The surface covered by this binder was a patch of β-strands, rich in aromatic side chains and bordered by helices and loops, on ubiquitin carboxyl-terminal hydrolase 2. The binder, a 77-residue miniprotein, met it with three helices, the third making most of the contacts. All structures and binding outcomes here were computed, and none was measured.

Target sequence: MWSKYLEREDSKIVDVFVGQLKSSLTCSHCGFCSTVFDPFWDLSLPIAKQGYGDVSLMDCMRLFTKEDVLDGDEKPTCYRCKARRRCTKKFTIQKFPKILVLHLKRFSEARRTSKLSTFVNFPMKDLDLREFASQHSNAVYNLYAVSNHSGTTMGGHYTAYCRSPSSGEWYTFNDSRVTPMSSSQVRSSDAYVLFYELASSSRM

Starting binder: MSDEYPSYEERLKKREEVEKKMVEVIGEIRKFAPEPENLVDALVERTKKKLRRARRIADIEMIFDEFLIILFFFANN

Co-folded model of the target and the binder:
């Protein structure tokens, strides 16, 4: 009874956070396209290179979903050819979760333990992700929360910012301490996990 | 890489600190939304499972942040 109770409540958590990625692999030789659907709890986004302006979250999303060429040592086996072939791989989002979790890749083994501190310009409201959908979707999101890290990869401090749905006010969570904060302070270069809440279905 | 992982004792100490913080913050969140108690139990159990598997201090801290944000979402929705 207790374990079945916990399983039912856990599935409510899953229903909020789990999305589905569609991975399409297209053989450059024969054109066969194989499709795999995988659940995700977060998307791990590369941070786009800083160019002539700020790096935007949309830039990072576009980099994540960019068609990738698998060649050389990375050649997969084509299901139809039965041989290793040059293929293209593309991610699209099949199911958008109620809470979309976006992890910014600030930590890389290629960099000698240094944290990537690039400011990523992420919107507070109206993150429109419909271009990344594999099918028609209501994928417009508002920022709900941010996980922050300050310091080095060896140590540092973690805080969270969360928006109250009822009041619209933002709060800083520093360990167990909860204090109000200005929404103008939410966006910073310390952000490393972003939590976006799906906008109301009436706004689709 | 292995030199960056804490000892078992260090991990256990940090895990215990986080579990204590989880109890404290549940009390703080209840000021905004006193229900649902049953979902809180499931979230706590899920978080404890993640904490038992975590190898790095950073992972333990991230698990706590995840817990906070999930708790706050359900407390307000």
């Amino acid at each position: 009874m207790w374990s079945k109770y916990l399983e039912r409540e856990d599935s409510k958590i899953v229903d909020v956070f789990v999305g589905q990625l569609k991975s399409s692999l297209t053989c450059s030789h024969c054109g066969f396209c194989s499709t795999v659907f995988d659940p995700f709890w977060d998307l791990s986004l590369p941070i786009a290179k800083q160019g002539y302006g700020d790096v935007s979250l949309m830039d990072c999303m576009r980099l994540f979903t960019k068609e990738d060429v698998l060649d050389g040592d990375e050649k997969p086996t084509c299901y139809r050819c039965k041989a290793r072939r040059r293929c293209t791989k593309k991610f699209t989002i099949q199911k958008f979760p109620k809470i979309l979790v976006l992890h910014l890749k600030r930590f890389s083994e290629a960099r000698r333990t240094s944290k990537l501190s690039t400011f990523v310009n992420f919107p507070m409201k109206d993150l429109d992700l419909r271009e990344f959908a594999s099918q028609h979707s209501n994928a417009v999101y508002n920022l709900y929360a941010v996980s922050n890290h300050s310091g080095t990869t060896m140590g540092g401090h973690y805080t969270a910012y969360c928006r109250s749905p009822s009041s619209g006010e933002w709060y800083t969570f520093n360990d167990s301490r909860v204090t109000p904060m200005s929404s103008s302070q939410v966006r910073s270069s310390d952000a490393y996990v972003l939590f976006y809440e799906l906008a109301s279905s009436s706004r689709m | 890489m292995s030199d960056e992982y804490p000892s078992y004792e260090e991990r256990l100490k940090k895990r215990e600190e986080v579990e204590k913080k989880m109890v404290e913050v549940i009390g703080e969140i209840r000021k905004f939304a006193p229900e649902p108690e049953n979902l809180v139990d499931a979230l706590v159990e899920r978080t404890k499972k993640k904490l038992r598997r975590a190898r790095r201090i950073a992972d333990i801290e991230m698990i706590f942040d995840e817990f906070l944000i999930i708790l706050f979402f359900f407390a307000n929705n």

Each variant was compared with the baseline, meaning the best design up to that point. All mutations were in the binder.

D65V replaced Asp65 on helix 3, which hydrogen-bonded to the target's Ser147. The substitution sharply reduced predicted affinity. No reliable pose emerged, but valine's side chain cannot form that hydrogen bond, a likely reason for the loss.

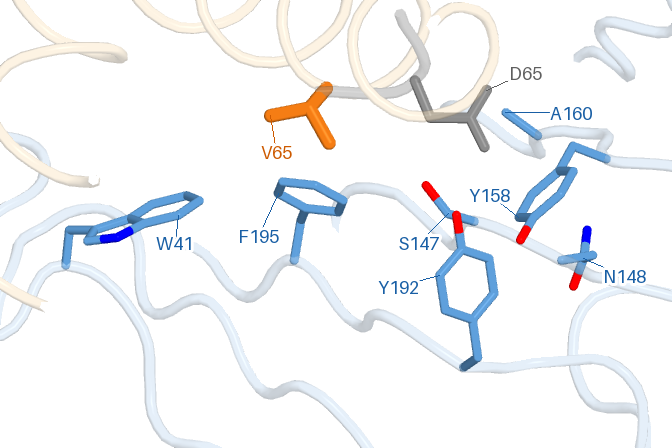
D65V near target Ser147 and Tyr158, with the old side chain gray, the new one orange and target residues blue. Here and below, any dashes link polar atoms that lie close in one sampled model; the discussion ignores those that don't recur across predictions.

D65S put a small hydroxyl side chain in place of the same aspartate, opposite target Ser147. This variant was one to drop, predicted to bind far worse. Its placement was uncertain. Polarity alone seemed insufficient, perhaps because serine lacks aspartate's reach and charge.

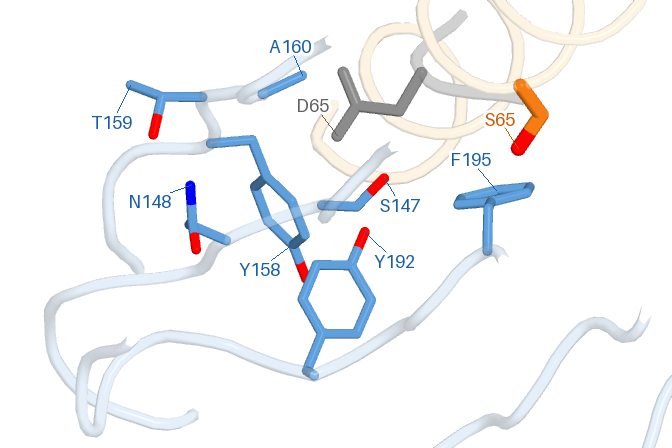
D65S among target Ser147, Thr159 and Tyr192.

A58E changed a helix 3 alanine that only grazed the target's Tyr158. I'd call it a loser for predicted binding. The complex could not be modelled with confidence, and so faint an original contact explained little, though a longer, charged side chain may have been hard to accommodate.

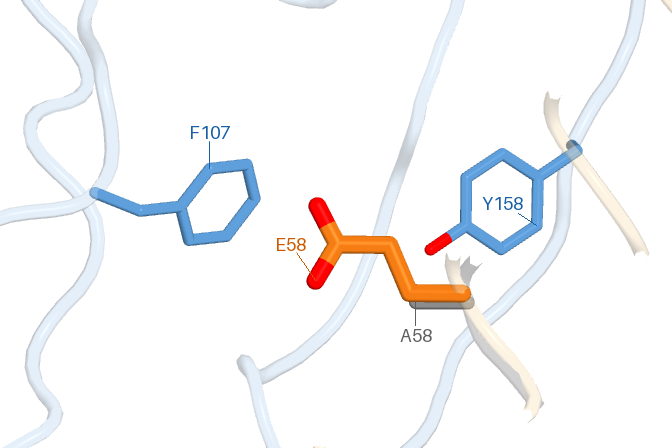
A58E laid onto the baseline pose, beside target Phe107 and Tyr158.

R46V removed the helix 2 arginine that formed a salt bridge with target Asp10 and rested against target Trp41. Introducing it greatly lowered computed affinity. The new contacts were unresolved, but a short, neutral valine probably could neither pair with the acid nor reach the ring.

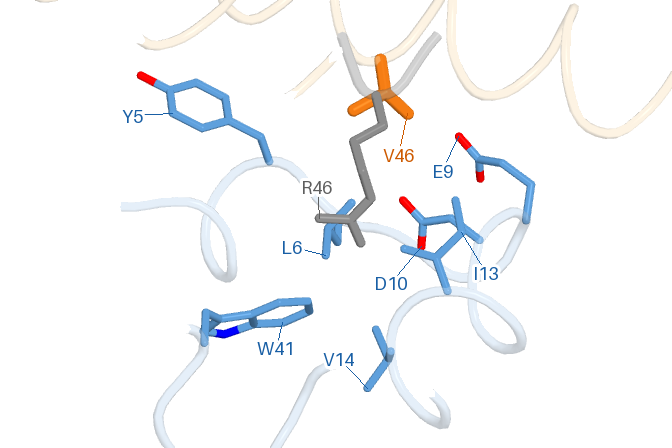
R46V with target Glu9, Asp10 and Trp41.

I70M exchanged the helix 3 isoleucine lying against the target's Phe17. The substitution reduced predicted affinity and left no trustworthy pose. Both residues are hydrophobic, so shape may have mattered: methionine is unbranched and has more flexibility to lose on binding.

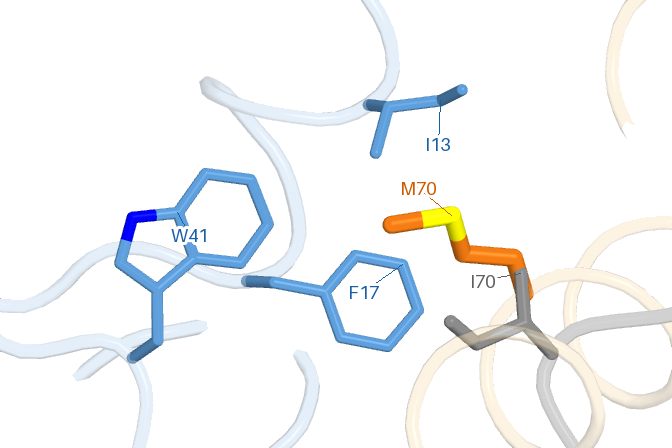
I70M beside target Ile13, Phe17 and Trp41.

F73Y added a hydroxyl to Phe73 on helix 3, which touched target Val16, Ile99 and Tyr144 and shared a backbone hydrogen bond with that tyrosine. The variant was a keeper, predicted to bind better, and became the baseline. Tyr73 retained all those contacts. Elsewhere, binder Glu66 gained a hydrogen bond to target Trp41, and binder Ala42 met target Asp10. Binder Asn38 and Phe72 lost backbone hydrogen bonds, and binder Leu39 left target Lys12. The hydroxyl may have encouraged a small shift in fit, though the local contacts did not explain the gain.

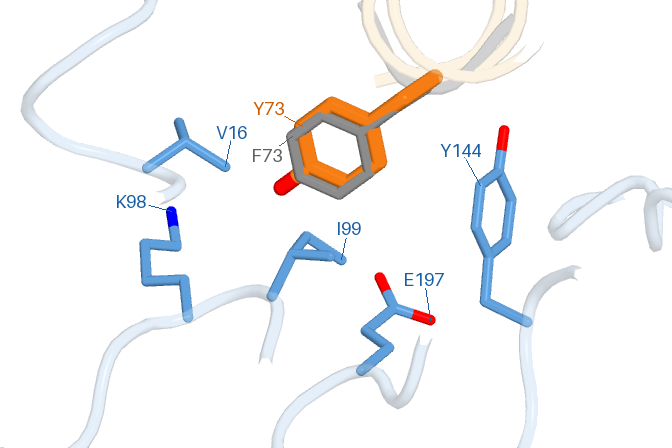
F73Y among target Val16, Ile99 and Tyr144.

E28H altered a helix 1 glutamate that merely brushed the target's Ser176 and Val178. I'd call this one a loser for modelled binding, by a wide margin. No dependable pose was found. Losing the negative charge may have mattered, but such light contacts did not account for the size of the effect.

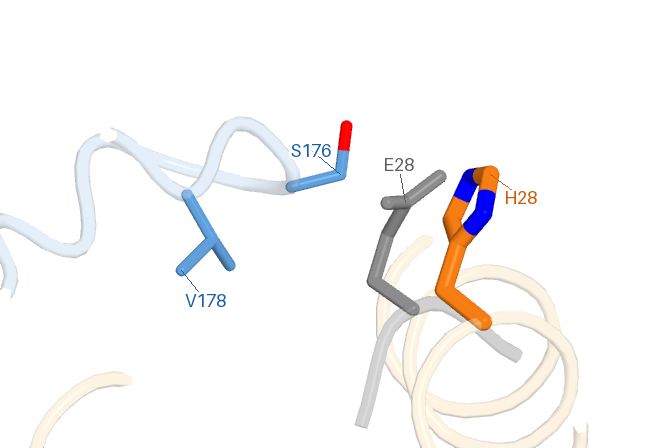
E28H next to target Ser176 and Val178.

F32L trimmed the helix 1 phenylalanine that leaned on target Tyr171 and Val178. Introducing it raised predicted affinity, and it joined F73Y in the baseline. Leu32 kept only the Val178 contact. Binder Arg56 gained a salt bridge with target Glu109, binder Leu39 traded target Ile13 for Lys12, and binder Phe72 lost touch with target Tyr144. A smaller hydrophobic side chain perhaps let the helices settle more comfortably.

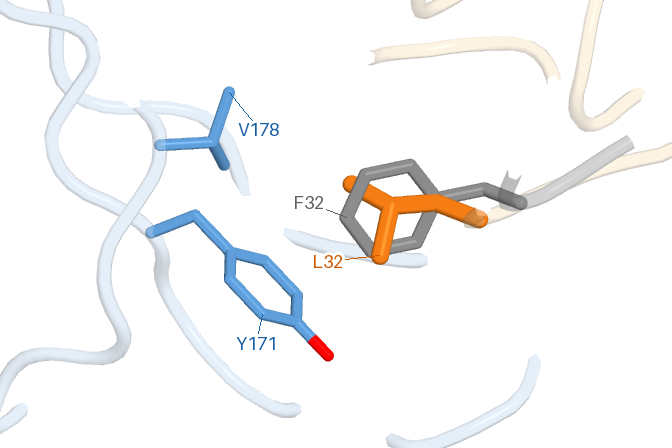
F32L alongside target Tyr171 and Val178.

D65V was tried on this new baseline, where Asp65 both hydrogen-bonded to and pressed against target Ser147. The substitution again cut expected affinity steeply, with no credible pose. The retained mutations apparently could not compensate for the missing carboxylate.

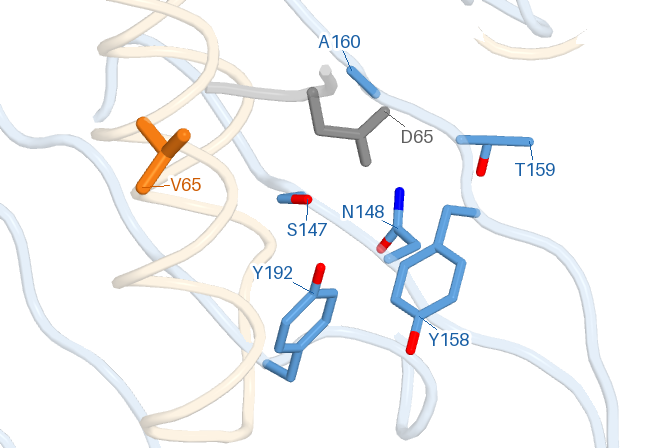
D65V overlaid on the baseline pose, near target Ser147 and Thr159.

L39I swapped the leucine in the loop before helix 2, which touched target Glu9 and Lys12, for its isomer. The prediction was no real gain or loss, so the baseline stood. Ile39 kept both contacts and added target Ile13, while binder Arg56 lost its salt bridge and binder Met62 parted from target His103. These changes may have offset one another.

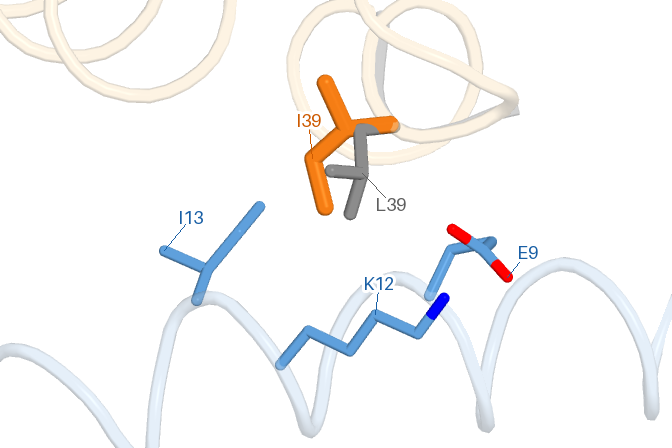
L39I with target Glu9, Lys12 and Ile13.

L68I made the same exchange on helix 3, where Leu68 sat against the target's Phe173. I'd call it a winner for predicted binding, and it was carried forward. Ile68 still met Phe173, while binder Glu28 settled onto target Val178 and binder Met62 gained target Tyr158 and lost His103. Branching closer to the backbone plausibly adjusted how the helix lay on the strands.

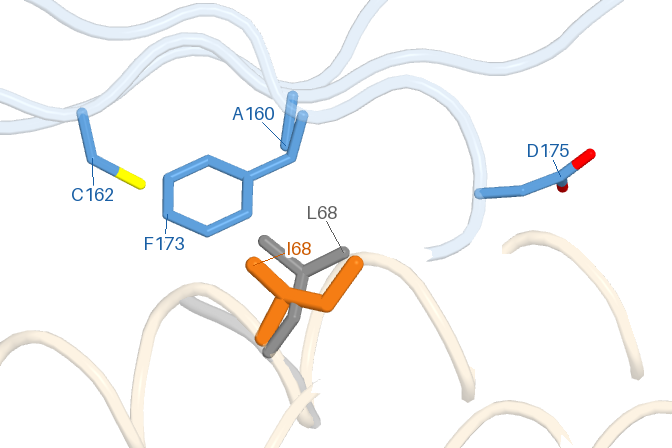
L68I near target Cys162, Phe173 and Asp175.

D65V was then applied to the baseline containing Ile68, in which Asp65 hydrogen-bonded to target Ser147 and touched target Thr159. Introducing it once more lowered computed affinity severely, and the binder could not be placed reliably. The same result in different backgrounds suggested a need for the aspartate itself.

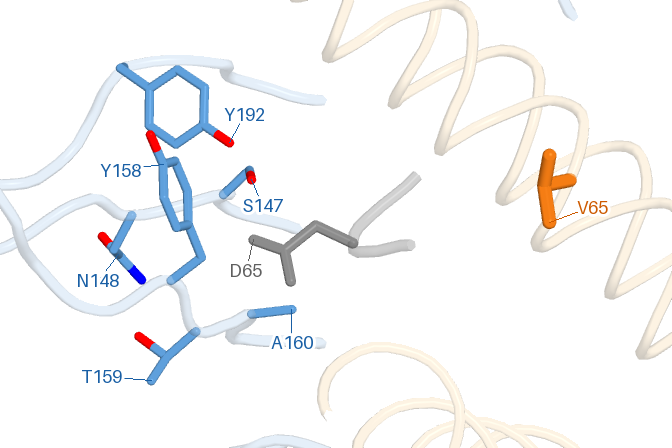
D65V superimposed on the baseline pose, with target Ser147, Tyr158 and Thr159.

N76F put an aromatic ring at the end of helix 3, where Asn76 contacted the target's Pro165. The substitution greatly reduced predicted affinity, and the bound arrangement was unclear. Rings often stack well on proline, but here phenylalanine may have been too bulky or too exposed.

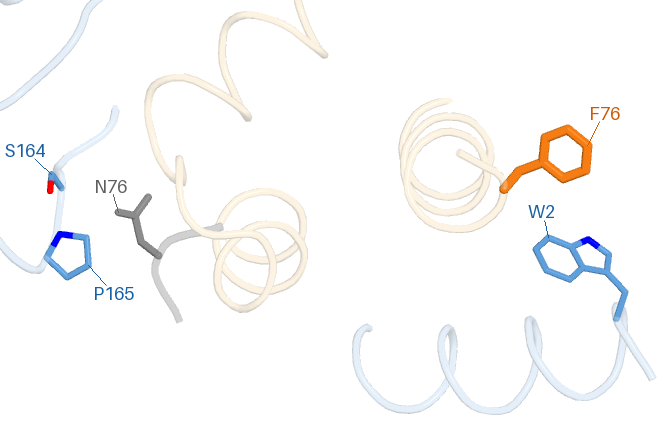
N76F laid onto the baseline pose, near target Trp2, Ser164 and Pro165.

E66T shortened the helix 3 glutamate that hydrogen-bonded to target Trp41. This variant was a drop, expected to bind far worse. It gave no convincing pose. Threonine was probably too short to reach the tryptophan, and it is also less suited to a helix.

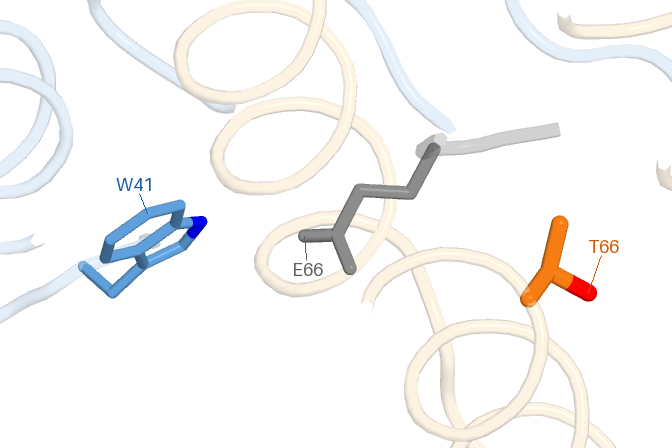
E66T overlaid on the baseline pose, beside target Trp41.

L39I returned in a background where Leu39 already touched target Glu9, Lys12 and Ile13. I'd call it about neutral for predicted binding, and it was not kept. Ile39 met the same residues, suggesting that this loop position accepted either branching pattern.

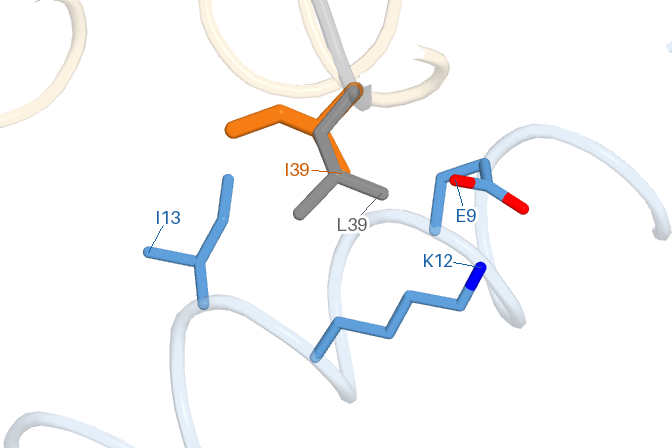
L39I beside target Glu9, Lys12 and Ile13.

The best design overall was F32L+L68I+F73Y, predicted to bind far better than the start and with a confidently modelled interface.

Final binder: MSDEYPSYEERLKKREEVEKKMVEVIGEIRKLAPEPENLVDALVERTKKKLRRARRIADIEMIFDEFIIILFYFANN

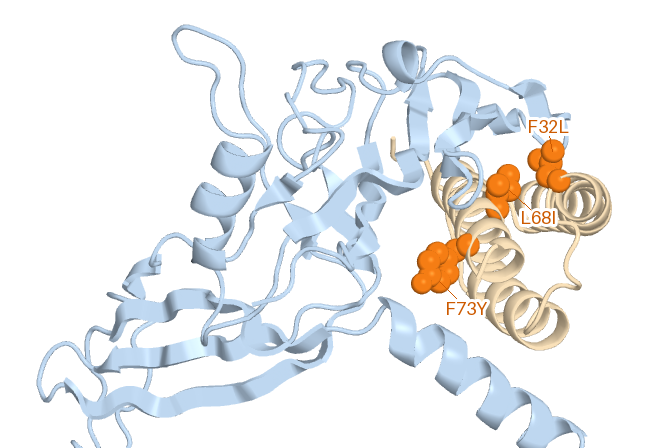
The whole final complex, with the target pale blue, the binder pale orange and the side chains changed by F32L+L68I+F73Y as orange spheres.

For this target, the predictions favored a binder built around a hydrophobic face on helix 3. Binder Ile68, Ile69 and Phe72 covered the target's strands, while binder Ile70, Tyr73 and Phe74 met the helical patch of target Ile13, Val16 and Phe17. Positions 69, 72 and 74 were never varied, so their importance was inferred from contacts alone. Modest changes in shape or polarity were rewarded: leucine over phenylalanine at 32, isoleucine over leucine at 68 and tyrosine over phenylalanine at 73. Position 39 took leucine or isoleucine about equally.

Around that face, the predictions favored keeping the binder's charged residues with their target partners: Asp65 with Ser147, Glu66 with Trp41, and Arg46 with Asp10. They argued against short, neutral replacements at those positions, and against methionine at 70 or phenylalanine at 76. They also disfavored histidine at 28 and glutamate at 58, so a position that made little contact was not necessarily free to change.